# Nanobody substitutions against a DeoR-type HTH protein

Target, an HTH deoR-type domain-containing protein from Bacillales: MLPKERRRWIELEIMNQGKVDIEKLSKQLNVSAMTIRRDLAELEKEGKVVRIYGGAIYPKSLIQETPYIEKKGKNIRQKKAIARRALEFIPKRANIILDSGTTTMEMAKLLKDREDLTIITNDIKIAAKLTESRLKLIVTGGELQNNVGTLYGWPTQEFLKNIHADIFFLGAHAVDIESGVTAPTFEKSFIKRLMIQAAETTWLLADSSKFNQKAFSFVCDLSILEGIITDSGLSKEEKNRYEDYVTICSVYGD

Starting nanobody (VHH): QVQLVESGGGMVQPGGSLRLSCAASGFRVRGNQVHWVRRAPGKGPEWVSTIRGYEGKISYADSVEGRFTISRDNAKNTLYLQMNSLKPEDTALYYCAKPGLFSRKGELDYWGQGTQVTVSS

Backbone model:
């Protein structure tokens, strides 16, 4: 097998398995461990793998923005369980910022019958859900991002700079120990940062599929969060690692 | 305006005790992540202890665990470091410090002026 053909084989194996081990590859391809190390070094130069002790892993793509309709039905049972747990952290008569997103939409559905809260949101769909509620509902204004259903831009930013809230329920596209909370665009991260500034405390609502992911733009480090509410999908080892940096509230409902 | 003001440092003999205070303003110590950090002569910053979150979860560096106790008084908005069984290697300028809302992991944006602890005969 030519070296170029062997490296292509390794590249495909990493893509399919997520990771490879040097000793295992050496056995599978009938070449020395040194040869495998050289192959992985070449693939790393090309950006096709990330080398680790004893092997390599597939480089993860950054999380992209997706249309609301694609997100709406995913992990619905987990999102409902997360939302139910999040209600436990709401003070009486609170001013609450609900981030845009499908998990915070599940919160909105559970809050419809409350009368004691003020809800602030930039999500048109959340606002529509609450139009017939008895809640005090404040919508930020701004430009509408079609297919996502969120308001953004200068009017959204100016509104958020001039309010104060008790608690912010942050939705996330991506959560990582090293990169913190990240969002797909600068515009999204900037709005989320203004919401964090406006609130006394911030809770992250993120199903387990959002963990160990990165997106384009920095929102915040994990240390500023009061906690993360997630489903039971994190392994015990993963949960323990995150708990060095932030409180994790795991819920069952999947 | 976030401010952190340390006090309570001084000179003690080996085996002695001191209690440091960190008076905070511009934020509440309850719910926030706040650290004690020390800088010995000729060395870089060394993390000592952290208290974080609404529940006040605590962690210590191995070098001080069992000898130092971090605590906070939410009503006075003050952080404390009780230092017992002090050793000469504990000699340092002690700071309290916190990350900013948008600090990256490991960055501490707000620092006090520090309080000197000297452990010598």
């Amino acid at each position: 097998m030519l070296p170029k053909e062997r490296r292509r084989w390794i590249e495909l194996e990493i893509m399919n398995q997520g990771k490879v081990d040097i000793e295992k590859l050496s056995k599978q391809l009938n070449v020395s461990a040194m040869t495998i190390r050289r192959d992985l070094a070449e693939l790393e130069k090309e950006g096709k793998v990330v080398r680790i002790y004893g092997g390599a892993i597939y480089p993860k793509s950054l999380i992209q923005e997706t249309p609301y309709i694609e997100k709406k039905g995913k992990n619905i049972r987990q999102k409902k369980a997360i939302a139910r747990r999040a209600l436990e952290f709401i003070p009486k008569r609170a001013n609450i910022i609900l981030d845009s997103g499908t998990t915070t939409m599940e919160m909105a559905k559970l809050l419809k019958d409350r009368e004691d809260l003020t809800i602030i949101t930039n999500d048109i769909k959340i606002a529509a859900k609450l139009t017939e509620s008895r809640l005090k509902l404040i919508v930020t204004g701004g430009e509408l991002q079609n297919n996502v259903g969120t308001l953004y831009g200068w009017p959204t930013q100016e509104f958020l700079k001039n309010i104060h809230a008790d608690i912010f329920f942050l939705g996330a596209h991506a959560v990582d120990i090293e990169s913190g909370v990240t969002a797909p665009t600068f515009e999204k991260s900037f709005i989320k940062r203004l919401m964090i500034q406006a609130a006394e405390t911030t809770w992250l609502l993120a199903d387990s599929s959002k963990f160990n992911q990165k997106a384009f733009s920095f929102v915040c480090d994990l240390s500023i969060l009061e906690g993360i509410i997630t489903d039971s999908g994190l392994s015990k080892e993963e949960k323990n690692r995150y708990e060095d940096y932030v409180t994790i509230c795991s819920v069952y409902g999947d | 305006q976030v401010q952190l003001v340390e006090s309570g440092g001084g000179m003690v003999q080996p085996g002695g005790s001191l209690r440091l205070s960190c008076a905070a303003s511009g934020f509440r110590v309850r719910g926030n992540q706040v650290h004690w950090v020390r800088r010995a002569p000729g060395k870089g910053p060394e993390w000592v202890s952290t208290i974080r979150g609404y529940e006040g979860k605590i962690s210590y560096a191995d070098s001080v665990e069992g000898r130092f106790t971090i605590s906070r008084d939410n009503a006075k908005n003050t952080l404390y470091l009780q230092m017992n069984s002090l050793k000469p290697e504990d000699t340092a300028l002690y700071y309290c410090a916190k990350p900013g809302l948008f600090s990256r992991k490991g960055e501490l944006d707000y620092w006090g002026q520090g309080t000197q602890v000297t452990v010598s005969s």

The site on the target combines acidic residues (Glu178, Glu200, Asp221, Glu226, Glu243, Asp244) with nonpolar and aromatic ones (Ile177, Ile196, Trp203, Phe218, Ile224, Tyr245). Arg193, Gln197, Thr201 and Ser223 add further polar groups. Numbering is sequential along each chain and follows no antibody scheme.

All structures and changes in binding described here are predictions, not measurements.

## K57R

The first candidate replaces Lys57 in the binder's CDR2 with arginine. The starting design cannot be placed reliably on the target, so the lysine has no assignable contacts.

The candidate ranks lower, and Lys57 stays. Its placement is also uncertain, which leaves no structural explanation for the cost of a substitution that preserves the charge.

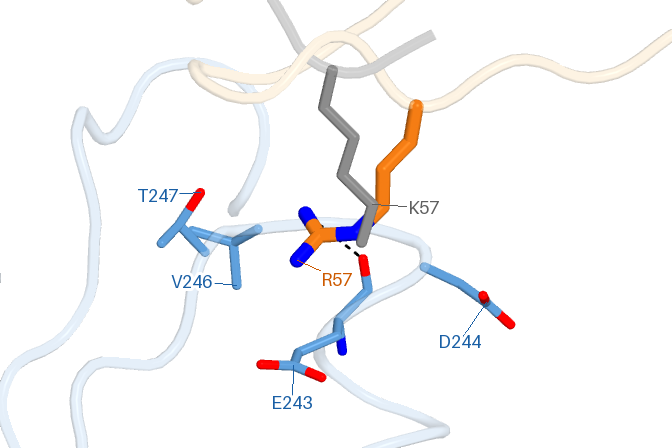
K57R, with the old side chain in gray, the new one in orange, and target residues Glu243, Asp244, Val246 and Thr247 in blue. The close-ups each come from a single predicted structure, whose polar contacts are dashed; a bond that most other predictions lack is treated as absent in the text.

## R104L

Arg104 in CDR3, whose partners in the starting design are likewise unknown, becomes leucine.

Computed binding goes down, so the arginine is retained. No dependable pose emerges. Losing a positive charge may be unfavorable at a site this acidic, but there are no contacts to confirm it.

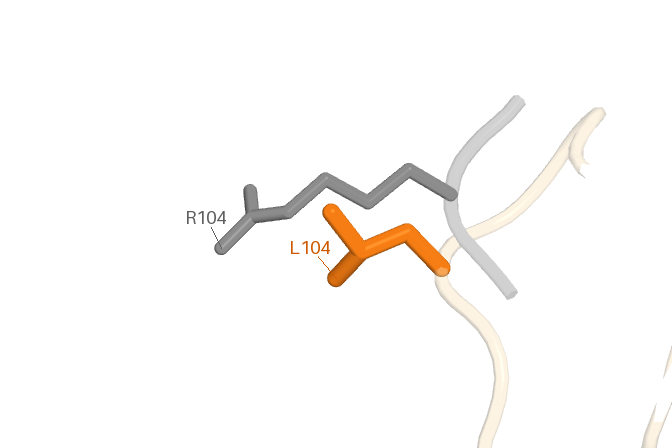
R104L, with the old binder laid onto the new pose and no target residue close enough to draw.

## G31S

Serine replaces Gly31 in CDR1, again with no defined contacts to start from.

The modelled interface improves, making this the best design so far. The nanobody now has a credible pose, in which Ser31 grazes the target's Glu200, Thr201 and Glu226. Such light contact suggests that part of the benefit comes from steadying the loop, since serine allows less backbone freedom than glycine.

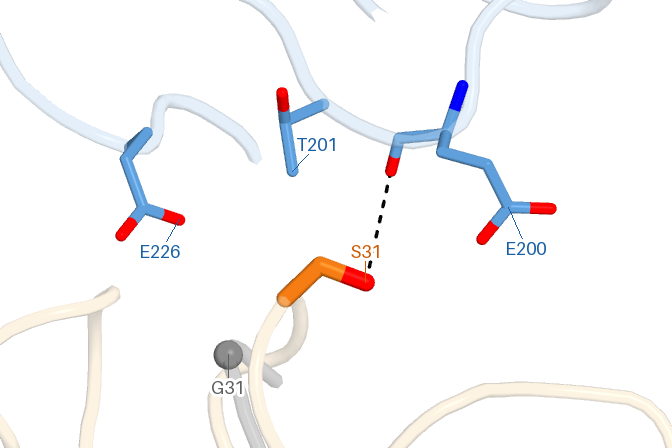
G31S beside target residues Glu200, Thr201 and Glu226.

## S31D + L101Y

This candidate changes Ser31, at the edge of the target's Glu200, Thr201 and Glu226, to aspartate. It also changes Leu101 in CDR3, which rests against target Gln197, to tyrosine.

It ranks far lower than the G31S design, and neither substitution is kept. The binding pose is no longer well defined. Aspartate could be repelled by the nearby glutamates, and tyrosine could be too bulky for the leucine's place, but their effects cannot be separated.

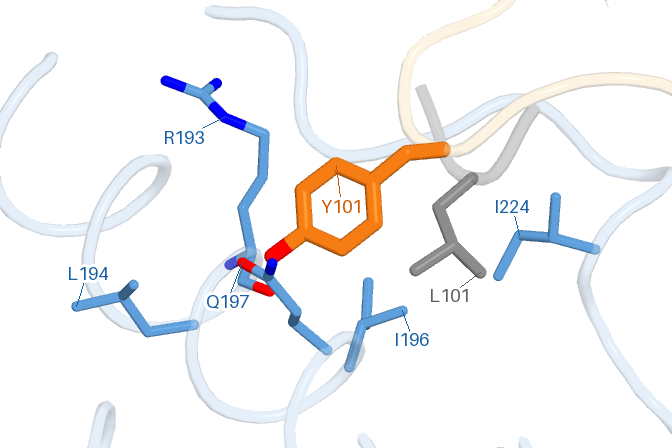
L101Y, with the variant laid onto the earlier design's pose, among target residues Arg193, Leu194, Ile196, Gln197 and Ile224.

## K105G

Lys105 in CDR3 lies against the target's Ile177, Glu178 and Tyr245 and forms a salt bridge with Glu178. Here it becomes glycine.

The result is expected to be a much weaker binder and is set aside. It has no reliable placement on the target. Glycine can supply neither the packing of lysine's hydrocarbon stem nor the charge at its tip, and it probably loosens the loop as well.

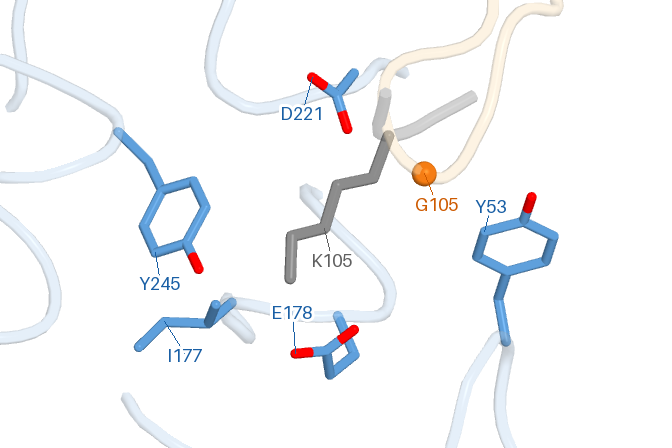
K105G with target residues Tyr53, Ile177, Glu178, Asp221 and Tyr245.

## Y54F

Tyr54 in CDR2 hydrogen-bonds through its backbone to target Glu226. Substituting phenylalanine keeps the ring and removes the hydroxyl.

Computed binding drops sharply, and the G31S design remains the best so far. The pose becomes uncertain. The earlier contact does not explain this, because phenylalanine has the same backbone; the hydroxyl may play a role that the modelled contacts miss.

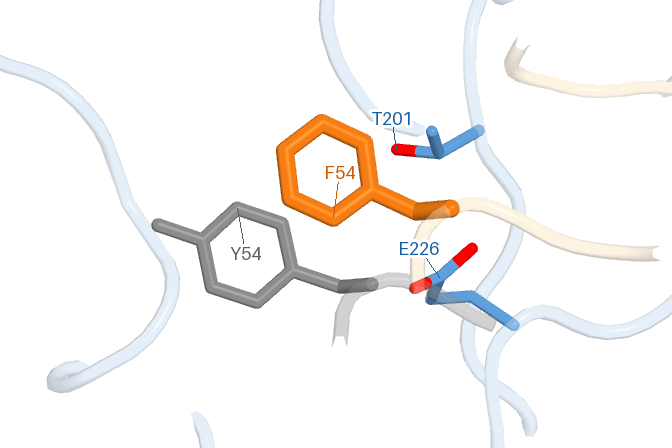
Y54F next to target residues Thr201 and Glu226.

## F102L

Phe102 in CDR3, which sits against the target's Arg193 and Ile196, is exchanged for leucine.

This candidate ranks higher, and F102L is carried forward with G31S. Leu102 keeps the contact with Arg193 but gives up Ile196. Its neighbor Leu101 now packs against both of those target residues, and Ser31 gains a hydrogen bond to target Glu200. The smaller, still nonpolar side chain appears to let the surrounding binder residues settle closer.

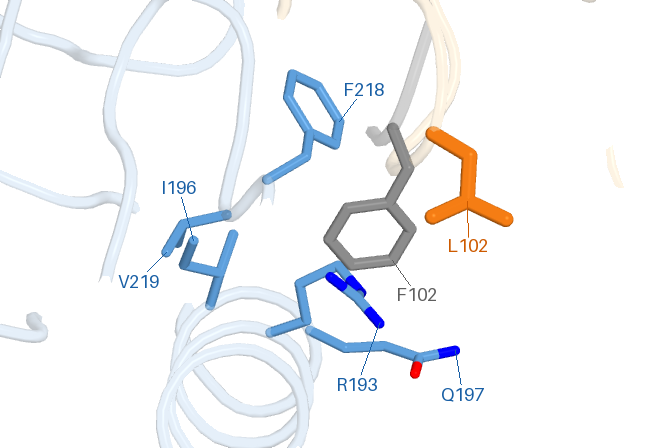
F102L among target residues Arg193, Ile196, Gln197, Phe218 and Val219.

## Q33S

In CDR1, Gln33 leans on target Ser223. The candidate puts serine in its place.

The modelled interface deteriorates badly, so Gln33 stays. The nanobody can no longer be positioned with confidence. Serine is also polar but considerably shorter, and it may fail to span the distance to the target.

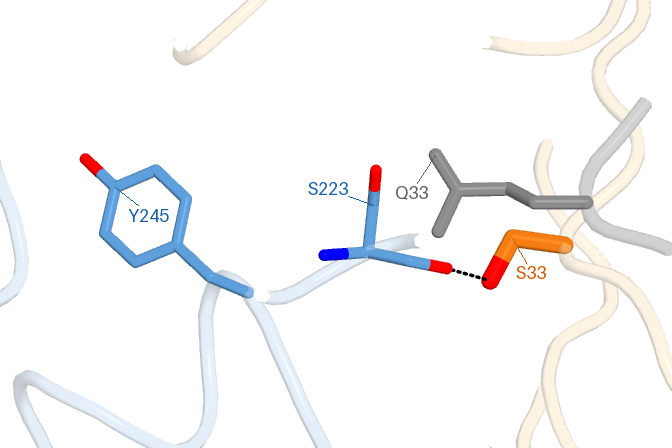
Q33S with target residues Ser223 and Tyr245.

## G53K

Gly53 in CDR2, which only brushes target Glu226, becomes lysine.

The candidate ranks far below the best design so far and is dropped. Lys53 does make contacts: it hydrogen-bonds to the target backbone at Ser223 and Ile224 and packs against Ile224 and Leu225. Binder Arg52 trades its packing on Val246 for Tyr245 and gains a hydrogen bond to the backbone of Asp244, while binder Tyr54 comes to rest on Glu226.

However, the hydrogen bond from Ser31 to target Glu200 disappears, as does the salt bridge from Lys57 to target Glu243. Fitting in a long side chain seems to shift the interface at a cost that the new contacts do not repay.

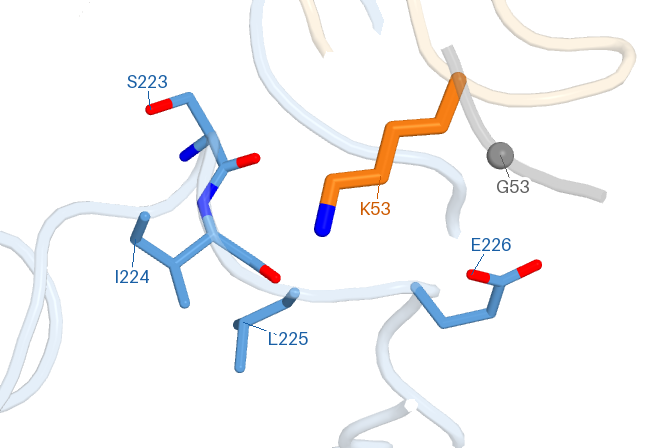
G53K beside target residues Ser223, Ile224, Leu225 and Glu226.

## S31E + P99D

Glutamate replaces Ser31, which packs against and hydrogen-bonds to target Glu200. Aspartate replaces Pro99 in CDR3, which lightly contacts the target's Ser223 and Ile224.

Computed binding falls steeply, and both substitutions are discarded. No trustworthy pose remains. Glu31 would bring a negative charge up to Glu200, as Asp31 would, while losing proline may relax the shape of CDR3. Either or both could be responsible.

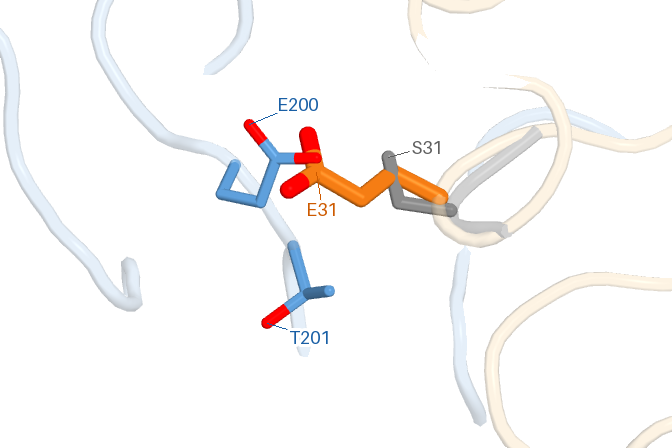
S31E, with the variant laid onto the earlier design's pose, near target residues Glu200 and Thr201.

## R28N + E55L

Arg28 in CDR1, which lies against target Glu200, becomes asparagine. Glu55 in CDR2, which has no persistent contact with the target, becomes leucine.

The pair is expected to give a stronger binder and joins G31S + F102L in the best design so far. Asn28 hydrogen-bonds to Glu200. Leu55 packs against target Trp203 and bonds through its backbone to Glu226, and binder Pro99 now rests on Ser223.

Leucine plausibly suits the tryptophan's nonpolar surface while removing a negative charge near Glu226, and asparagine offers Glu200 a compact hydrogen-bond donor. Neither is tested alone, so the gain belongs to the pair.

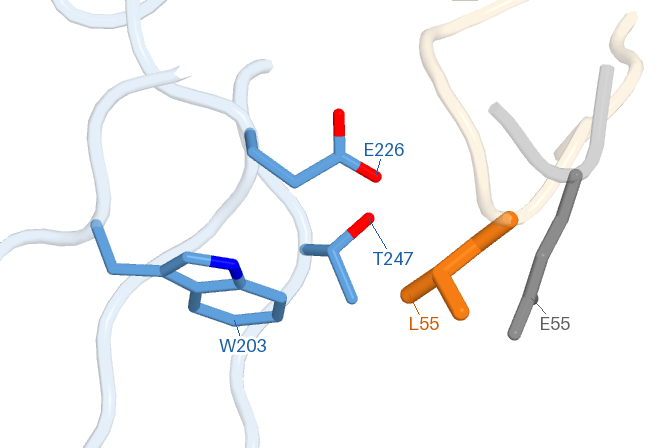
E55L with target residues Trp203, Glu226 and Thr247.

## L102K

The binder's Leu102, in contact with target Arg193, is changed to lysine.

This design ranks much lower, and leucine is retained. Its position on the target is unresolved. Repulsion between lysine and Arg193 is a likely cause, since phenylalanine and leucine, both uncharged, can each lie against that arginine.

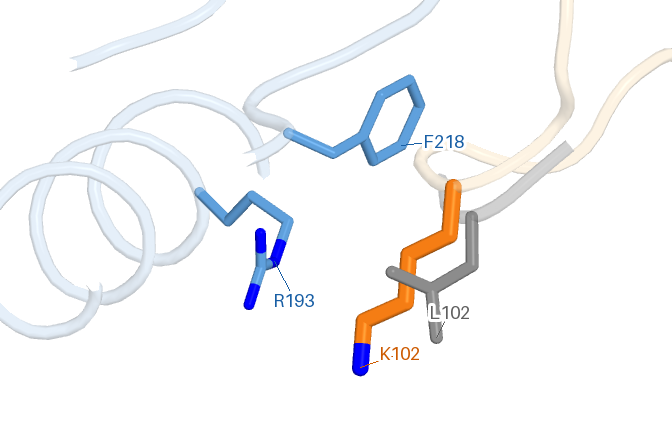
L102K, with the variant laid onto the earlier design's pose, near target residues Arg193 and Phe218.

## L101P

Proline takes the place of Leu101, which by now nestles against the target's Arg193, Ile196 and Gln197.

The modelled interface deteriorates severely, and the substitution is rejected. No clear binding pose survives. Proline probably cannot reach across this helical patch as leucine does, and its ring may also distort the CDR3 backbone.

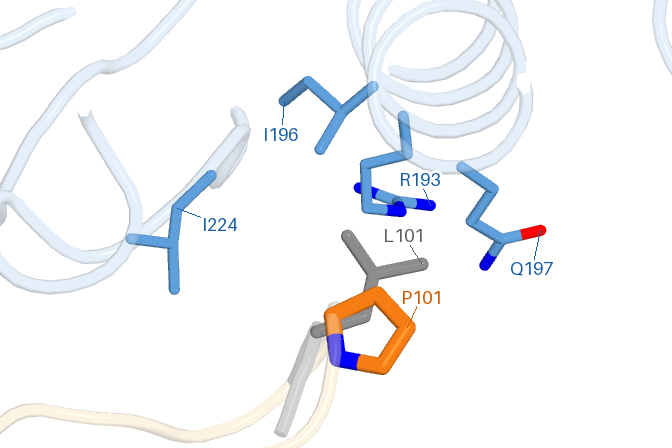
L101P among target residues Arg193, Ile196, Gln197 and Ile224.

## K105L

Lys105 becomes leucine. In the best design so far, the lysine packs against the target's Ile177, Glu178 and Tyr245, forms a salt bridge with Glu178, and hydrogen-bonds through its backbone to Asp221.

Computed binding goes down, so Lys105 stays. Leu105 preserves the backbone bond and the packing on Glu178 and Tyr245, but loses the salt bridge and the Ile177 contact. The penalty is milder than that of glycine in the earlier design, which suggests that both bulk and charge contribute here.

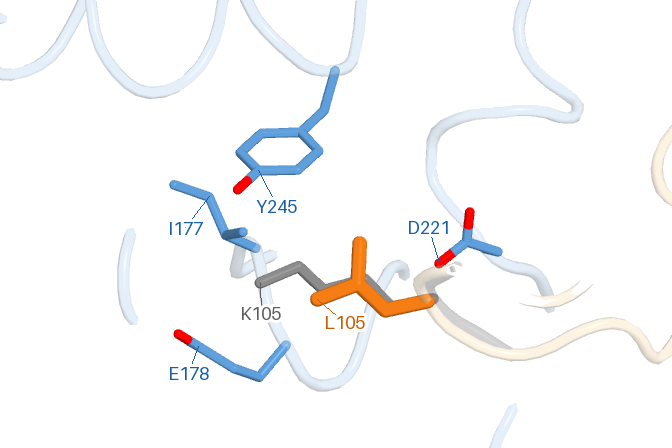
K105L with target residues Ile177, Glu178, Asp221 and Tyr245.

## R28N + G31S + E55L + F102L

The best design overall carries these four substitutions: QVQLVESGGGMVQPGGSLRLSCAASGFNVRSNQVHWVRRAPGKGPEWVSTIRGYLGKISYADSVEGRFTISRDNAKNTLYLQMNSLKPEDTALYYCAKPGLLSRKGELDYWGQGTQVTVSS

It ranks far higher than the starting design, although confidence in its predicted interface is only moderate.

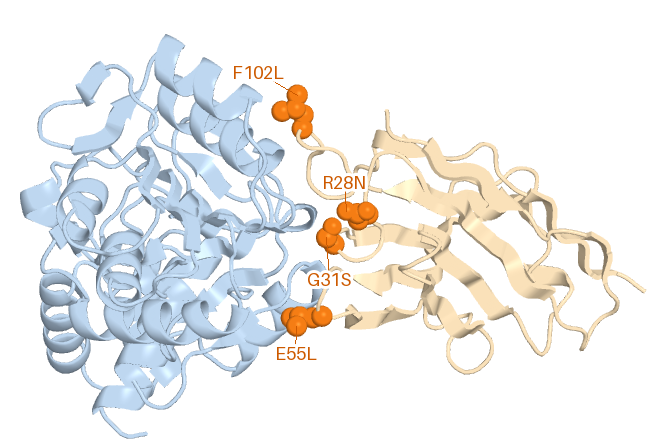
The whole final complex, with the target in pale blue, the binder in pale orange, and the side chains that differ from the start as orange spheres.

## What this target wants from a binder

The predictions favor hydrogen-bond donors and positive charges facing the target's acidic residues. The binder's Asn28 and Ser31 bond to Glu200, Lys57 pairs with Glu243, and Lys105 pairs with Glu178 while packing against Ile177 and Tyr245. The binder's backbone adds bonds from positions 54 and 55 to Glu226, and from 105 to Asp221.

Between these polar contacts, they favor leucine: at 101 and 102 against the target helix bearing Arg193, and at 55 against Trp203, though Leu55 is only assessed together with Asn28. They also favor keeping the binder's Gln33 against Ser223, Tyr54 against Thr201, Arg104 against Phe218, and glycine at 53. Pro99 adds packing on the target's Ser223 and Ile224.

The computed results argue against lysine at binder positions 53 or 102, proline at 101, serine at 33, and the uncharged replacements tried at 104 and 105. Acidic residues at 31 are suspect, but that evidence comes only from paired substitutions. Even the conservative K57R and Y54F lower predicted binding, and a new contact is best judged by what happens to the rest of the interface.